# Fitting a nanobody to a SnoaL-like domain

The target is a SnoaL-like domain-containing protein: MDDLTLPAAIAAFITATNAADSDQFVAQFTPDAVLDDWGTTYNGPTEIAKWNQTDNIGKQSHFELEDFTQDNAMTWTVQLNVTGNGFNGTSPFRMTIKDDLLVRVEILPD

The binder starts as this nanobody: QVQLQESGGGLVQAGGSLRLSCAASGITISSANMAWYRQTPGKQRERIAIILRDGSTRYVDSVKGRFTISRDDAKNTMYLQMNSLIPEDTAVYYCNLKDLLSDEASQFWGRGTQVTVSS

Residues are numbered sequentially along each chain, not by an antibody scheme. All structures and binding effects described here are computed, and none has been measured.

The starting site spans the target's N-terminal loop and its strand around E64 to F68. Along the strand, binder R53 in CDR2 and K98 in CDR3 pair with acidic side chains, while binder L100 adds nonpolar contact. Along the loop, binder A105 and Q107 form backbone hydrogen bonds with target L6 and L4. Framework residues R45 and W109 rest against target M1.

Each trial mutates the current lead, the best design so far, and is judged against it.

## The salt bridges and the N-terminal loop

Trial 1 makes R53Y/K98L, replacing the binder residues that form salt bridges with target E64 and D67. The variant is predicted to bind worse and is dropped. It has no reliable modelled position on the target, but removing positive charges opposite an acidic strand is a plausible cost. Neither mutation can be blamed alone.

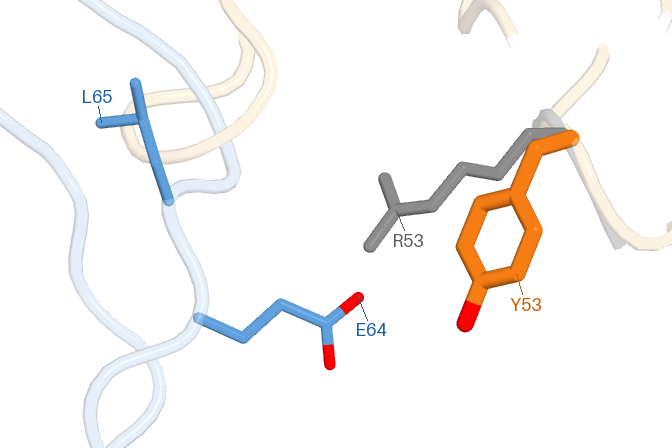
R53Y is laid onto the earlier design's pose near target E64 and L65, with the old side chain gray, the new one orange and target residues blue. Dashes in these pictures mark polar contacts in a single prediction; the text counts only contacts that most of the models share.

Trial 2 tests Q107V. Besides its backbone bond to target L4, the glutamine lies against target L4 and F68 and hydrogen-bonds to the F68 backbone. The mutation is expected to enhance affinity, and the variant becomes the current lead. Valine keeps the backbone bond to L4 and the packing against F68, giving up the other contacts. Its branched side chain favors an extended backbone, which may suit this pairing of chains.

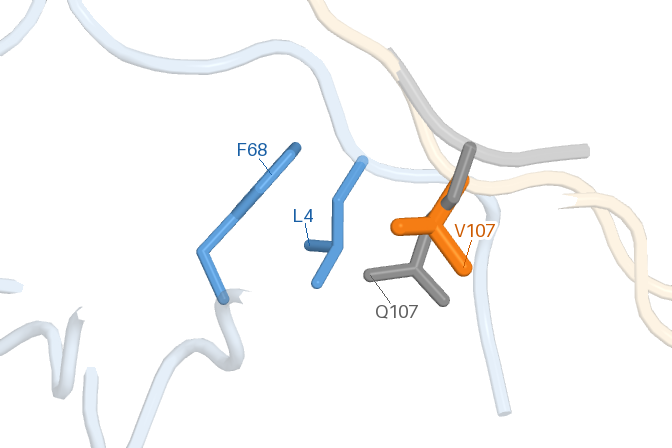
Q107V is shown with target L4 and F68.

In trial 3, S106G removes a serine that hydrogen-bonds to target T5. It scores far below the current lead, and its placement is uncertain. Glycine has no hydroxyl and adds flexibility, so the loop may, in this design, depend on the serine for support.

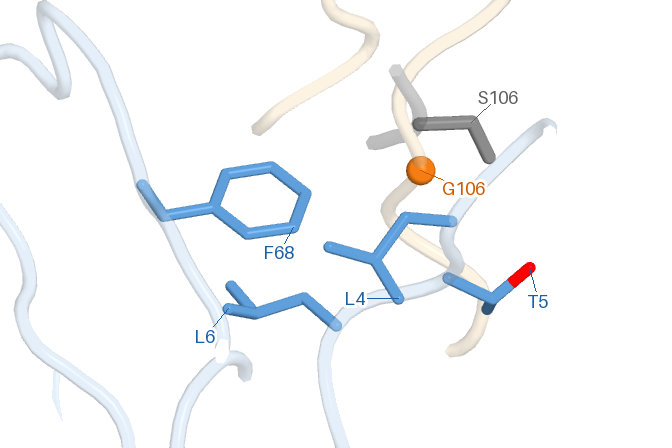
S106G appears beside target L4, T5, L6 and F68.

Trial 4, S106I/V107S, changes that same serine along with the valine that meets target L4 and F68. The pair is computed to be unfavorable. No dependable complex emerges, though isoleucine cannot make a side-chain hydrogen bond to T5, and serine offers F68 less nonpolar surface than valine does. Either could contribute.

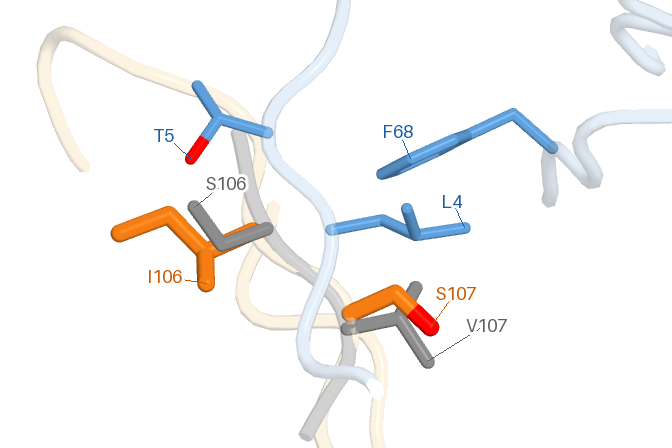
S106I/V107S is drawn with target L4, T5 and F68.

## CDR3 along the target's strand

Trial 5 makes L100F, at a leucine nestled against target L65, E66 and F68. Predicted binding is much worse. The new contacts cannot be read with confidence, but a rigid aromatic ring may fit poorly in a space that accommodates leucine.

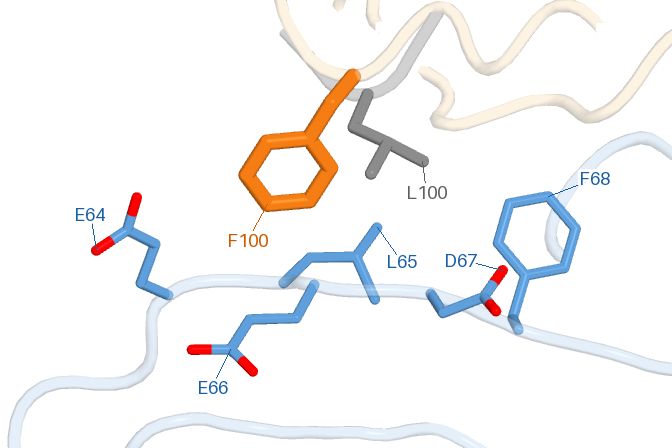
L100F is laid onto the earlier design's pose beside target E64, L65, E66, D67 and F68.

Trial 6 replaces the same strand-facing leucine through L100M. This is expected to reduce affinity sharply, and it leaves the binding geometry unresolved. Methionine is hydrophobic and close to leucine in volume, but unbranched and more flexible. The position therefore seems to care about shape as well as hydrophobicity.

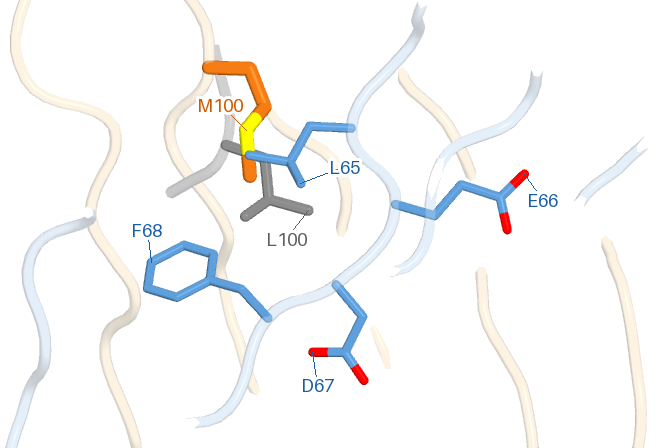
L100M is shown with target L65, E66, D67 and F68.

Trial 7, L100Q/E104M, changes that leucine together with a glutamate that only grazes target T5. The variant scores far below the current lead and cannot be placed reliably. A polar amide is probably a poor substitute against target L65 and F68, although the share due to E104M is unknown.

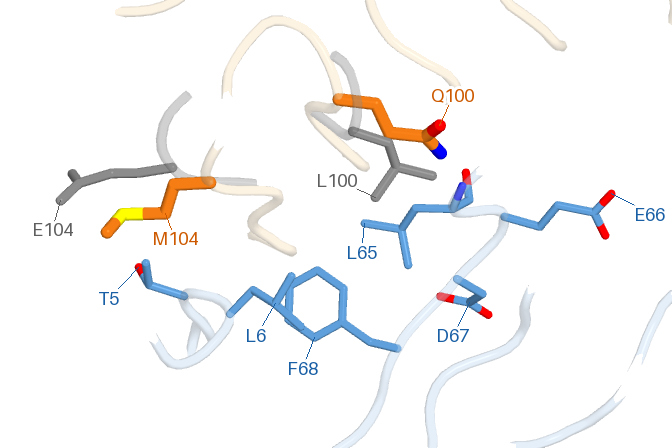
L100Q/E104M is laid onto the earlier design's pose near target T5, L6, L65, E66, D67 and F68.

Trial 8 combines K98L/S106Y. In the current lead, the lysine lies against target D67 and the serine bonds to target T5. The combination is predicted to bind worse, so the lead still carries only Q107V. With no trustworthy arrangement to inspect, the lost charge near D67 and the bulky ring near T5 both remain possible causes.

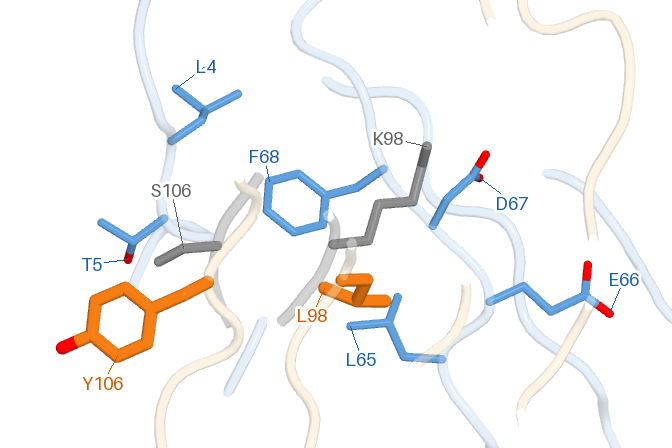
K98L/S106Y appears with target L4, T5, L65, E66, D67 and F68.

## CDR3 from position 102 to 108

Trial 9 makes S102I, at a serine with no consistent target contact. It scores above the current lead and takes its place. The isoleucine reaches A11, I14 and T15 on a target helix, as well as L65 on the strand. Elsewhere, binder A105 gains packing against target F68 and binder V107 against target L4, while binder S106 loses its hydrogen bond to target T5. The likely benefit is a new hydrophobic anchor, covering a largely nonpolar patch that serine leaves unused.

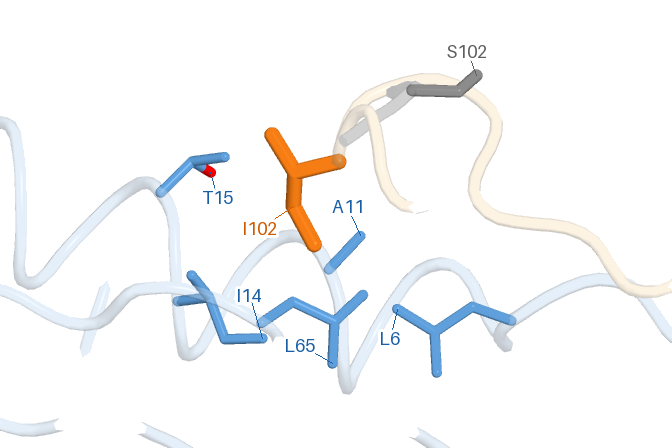
S102I is shown with the old binder laid onto the new pose, near target L6, A11, I14, T15 and L65.

Trial 10 tests S106R, where the serine now only brushes target L4, T5 and F68. The mutation is computed to be strongly unfavorable. Arginine lies against T5 and hydrogen-bonds to it, binder N33 gains a bond to the target E66 backbone, and binder R47 forms a salt bridge with target D67. Binder V107, however, loses its packing against target L4. That loss may matter, but the contacts do not readily explain so large a drop. Added polar contacts are no guarantee of a better prediction.

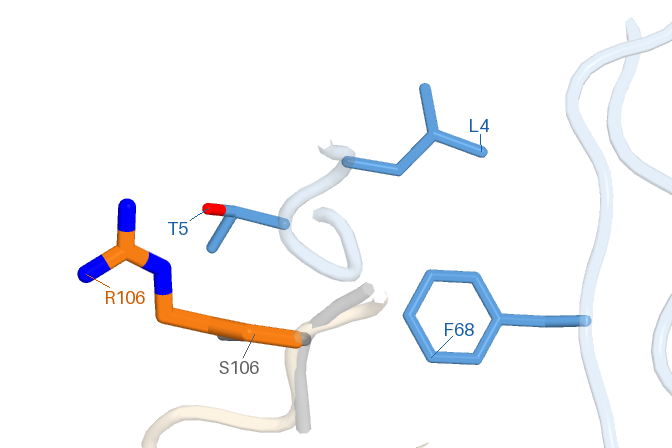
S106R is drawn beside target L4, T5 and F68.

Trial 11, I102S/F108I, changes the isoleucine on the target helix and a phenylalanine that rests against target D3. The variant is predicted to bind far worse, with no well-defined docking position. Giving up the helix contact probably accounts for some of this, while the effect of F108I is not isolated.

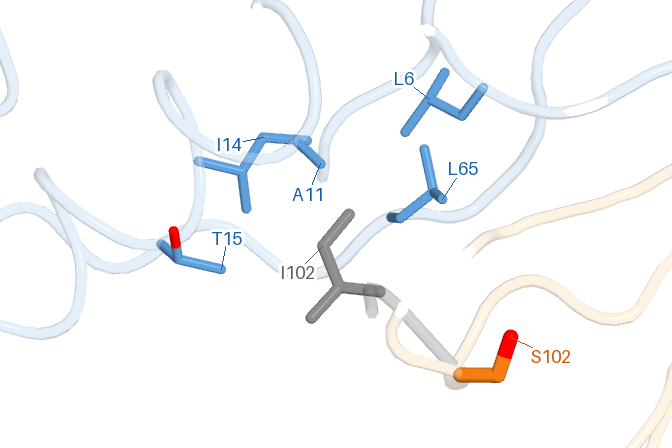
I102S is laid onto the earlier design's pose beside target L6, A11, I14, T15 and L65.

In trial 12, A105F enlarges an alanine that sits against target L6 and F68 and shares a backbone hydrogen bond with L6. A large loss of affinity is expected. The resulting complex is uncertain, but where two backbones approach this closely, there may be room for a methyl group and not for a ring.

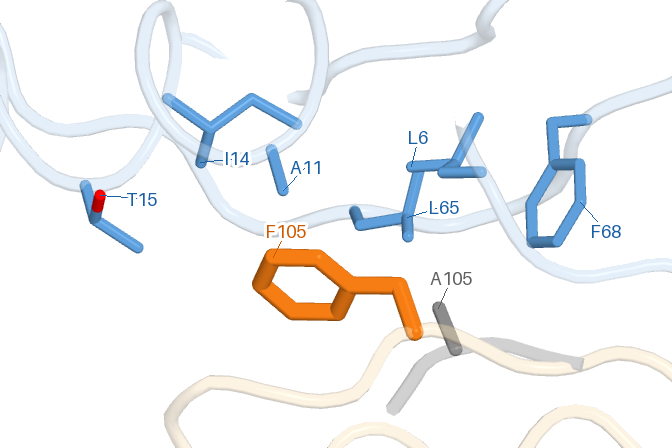
A105F appears among target L6, A11, I14, T15, L65 and F68.

## The flanks of CDR3 and the neighboring loops

Trial 13 makes L52K/S106G. The CDR2 leucine has no lasting contact with the target, and the serine lightly touches target L4, T5 and F68. The pair is predicted to bind better, and both mutations join the current lead. Binder K52 likewise makes no lasting contact, while G106 skims the serine's neighbors and target L6. Along the strand, binder R53 gains a hydrogen bond to the target L65 backbone, and binder K98 now lies against target F68 and bonds to its backbone.

S106G alone scores far lower in trial 3, so context seems to matter. With I102 anchoring the loop and the bond to T5 already gone, glycine may let the binder settle against the strand. L52K could also be responsible, since no trial separates the two in this background.

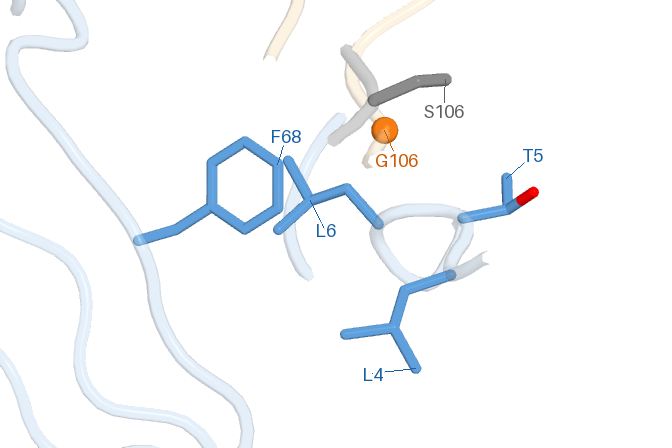
S106G is shown with target L4, T5, L6 and F68.

Trial 14 tests I102S/V107R. The isoleucine covers target A11, I14 and T15, while the valine contacts target L4 and F68 and pairs with the L4 backbone. This variant scores far below the current lead. Its binding mode is unclear, but both mutations put polar groups where nonpolar ones meet the target, plausibly loosening the loop at both places.

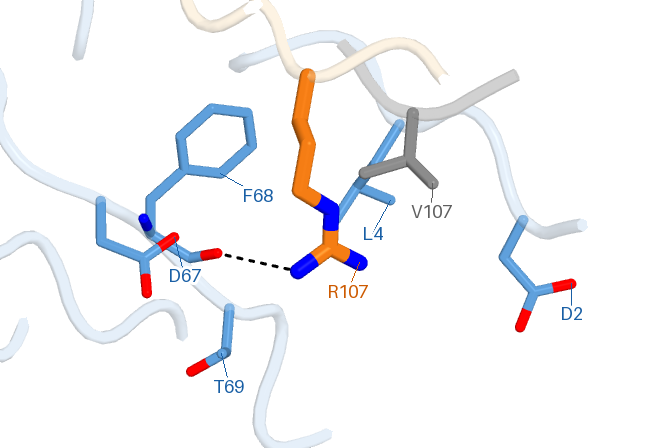
V107R is drawn with target D2, L4, D67, F68 and T69.

Trial 15, D99F, replaces an aspartate in only marginal contact with target F68. It is expected to reduce affinity greatly. Phenylalanine engages F68 no more closely, and the strand contacts that binder R53 and K98 gain in trial 13 disappear. The effect looks indirect: a large ring here may distort the loop that positions its neighbors.

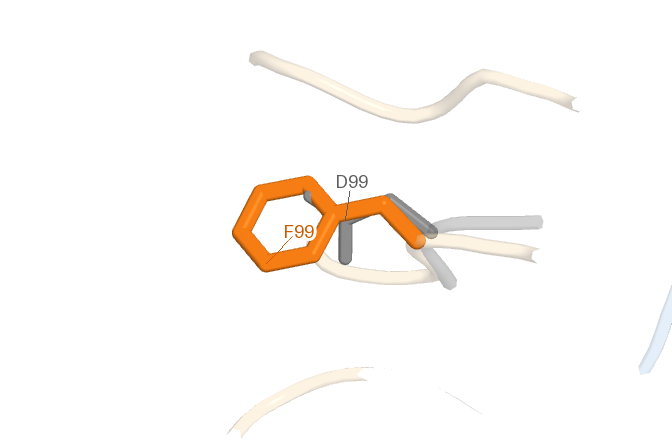
D99F is shown with no target residue close enough to draw.

Trial 16 makes M34V/D99N, changing that peripheral aspartate and a CDR1 methionine with no stable target contact. The pair is computed to be favorable and is carried forward. Binder V34 still makes no stable contact, N99 only grazes target F68, and binder Y94 loses its contact with target M1, so the contacts do not explain the gain. Asparagine keeps roughly the size of aspartate without the charge, which might suit an acidic target, while valine might adjust the nanobody's internal packing. Neither can take sole credit.

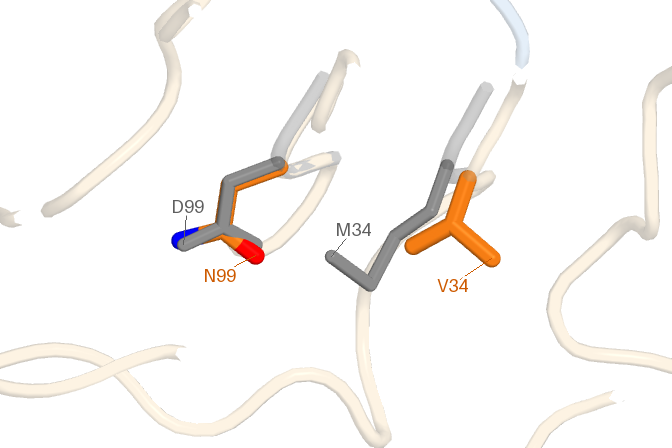
M34V/D99N is shown with no target residue near enough to include.

Trial 17 combines K98L/L100F. The lysine forms a salt bridge with target D67 and both touches and hydrogen-bonds to target F68, while the leucine lies against target L65, E66 and F68. The variant is predicted to bind much worse and is set aside. It yields no convincing bound structure, but the result agrees with L100F alone, and losing the lysine's polar contacts may add to the cost.

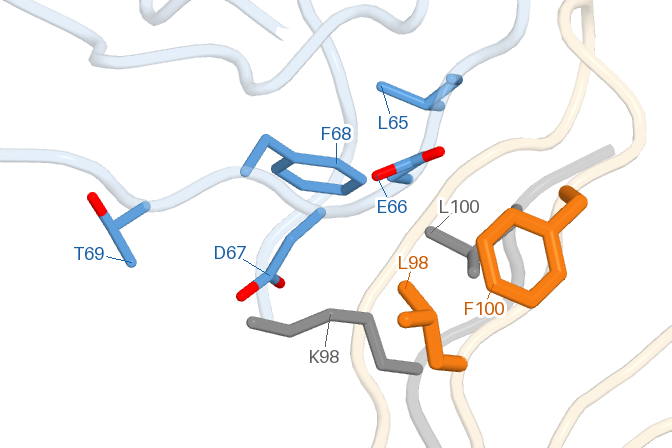
K98L/L100F appears beside target L65, E66, D67, F68 and T69.

## The interface as a whole

The best design is the lead from trial 16, carrying M34V/L52K/D99N/S102I/S106G/Q107V. It is predicted to bind far better than the starting nanobody, and its interface is modelled with confidence.

Its sequence is: QVQLQESGGGLVQAGGSLRLSCAASGITISSANVAWYRQTPGKQRERIAIIKRDGSTRYVDSVKGRFTISRDDAKNTMYLQMNSLIPEDTAVYYCNLKNLLIDEAGVFWGRGTQVTVSS

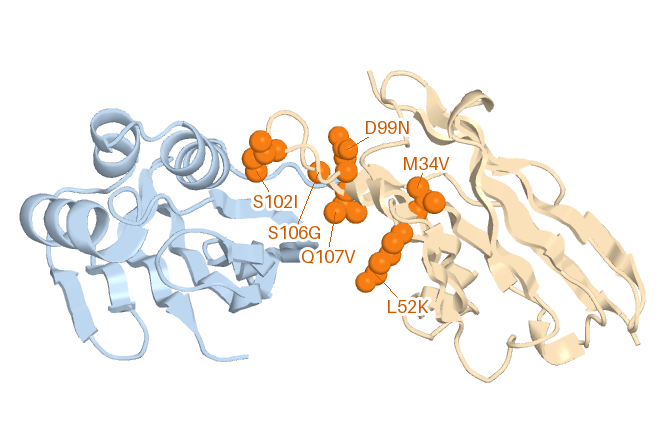
The final complex shows the target in pale blue and the binder in pale orange, with side chains that differ from the start as orange spheres.

The predictions favor a binder whose CDR3 presents well-fitted aliphatic side chains: L100 against target L65, E66 and F68, and I102 against target A11, I14 and T15. They also favor a small A105 and a compact V107, which pair with the backbones of target L6 and L4 while both touching target F68. Binder F108 and W109 continue the interface at target D3.

Opposite the acidic strand, the favored designs keep positive charges, with binder R53 facing target E64 and binder K98 facing target D67, though these are only changed in paired mutations. Small residues are preferred at binder position 106, with glycine favored only alongside I102 and K52. At binder position 99, asparagine is favored in combination with V34.

The predictions argue against aromatic rings at binder positions 99, 100 and 105, methionine in place of L100, and large side chains at 106. Variants that put serine back at 102, or serine or arginine at 107, also score lower, each alongside another mutation. Added hydrophobic bulk is favored where it reaches the open patch on the target helix, and disfavored where the existing side chain already appears to fit.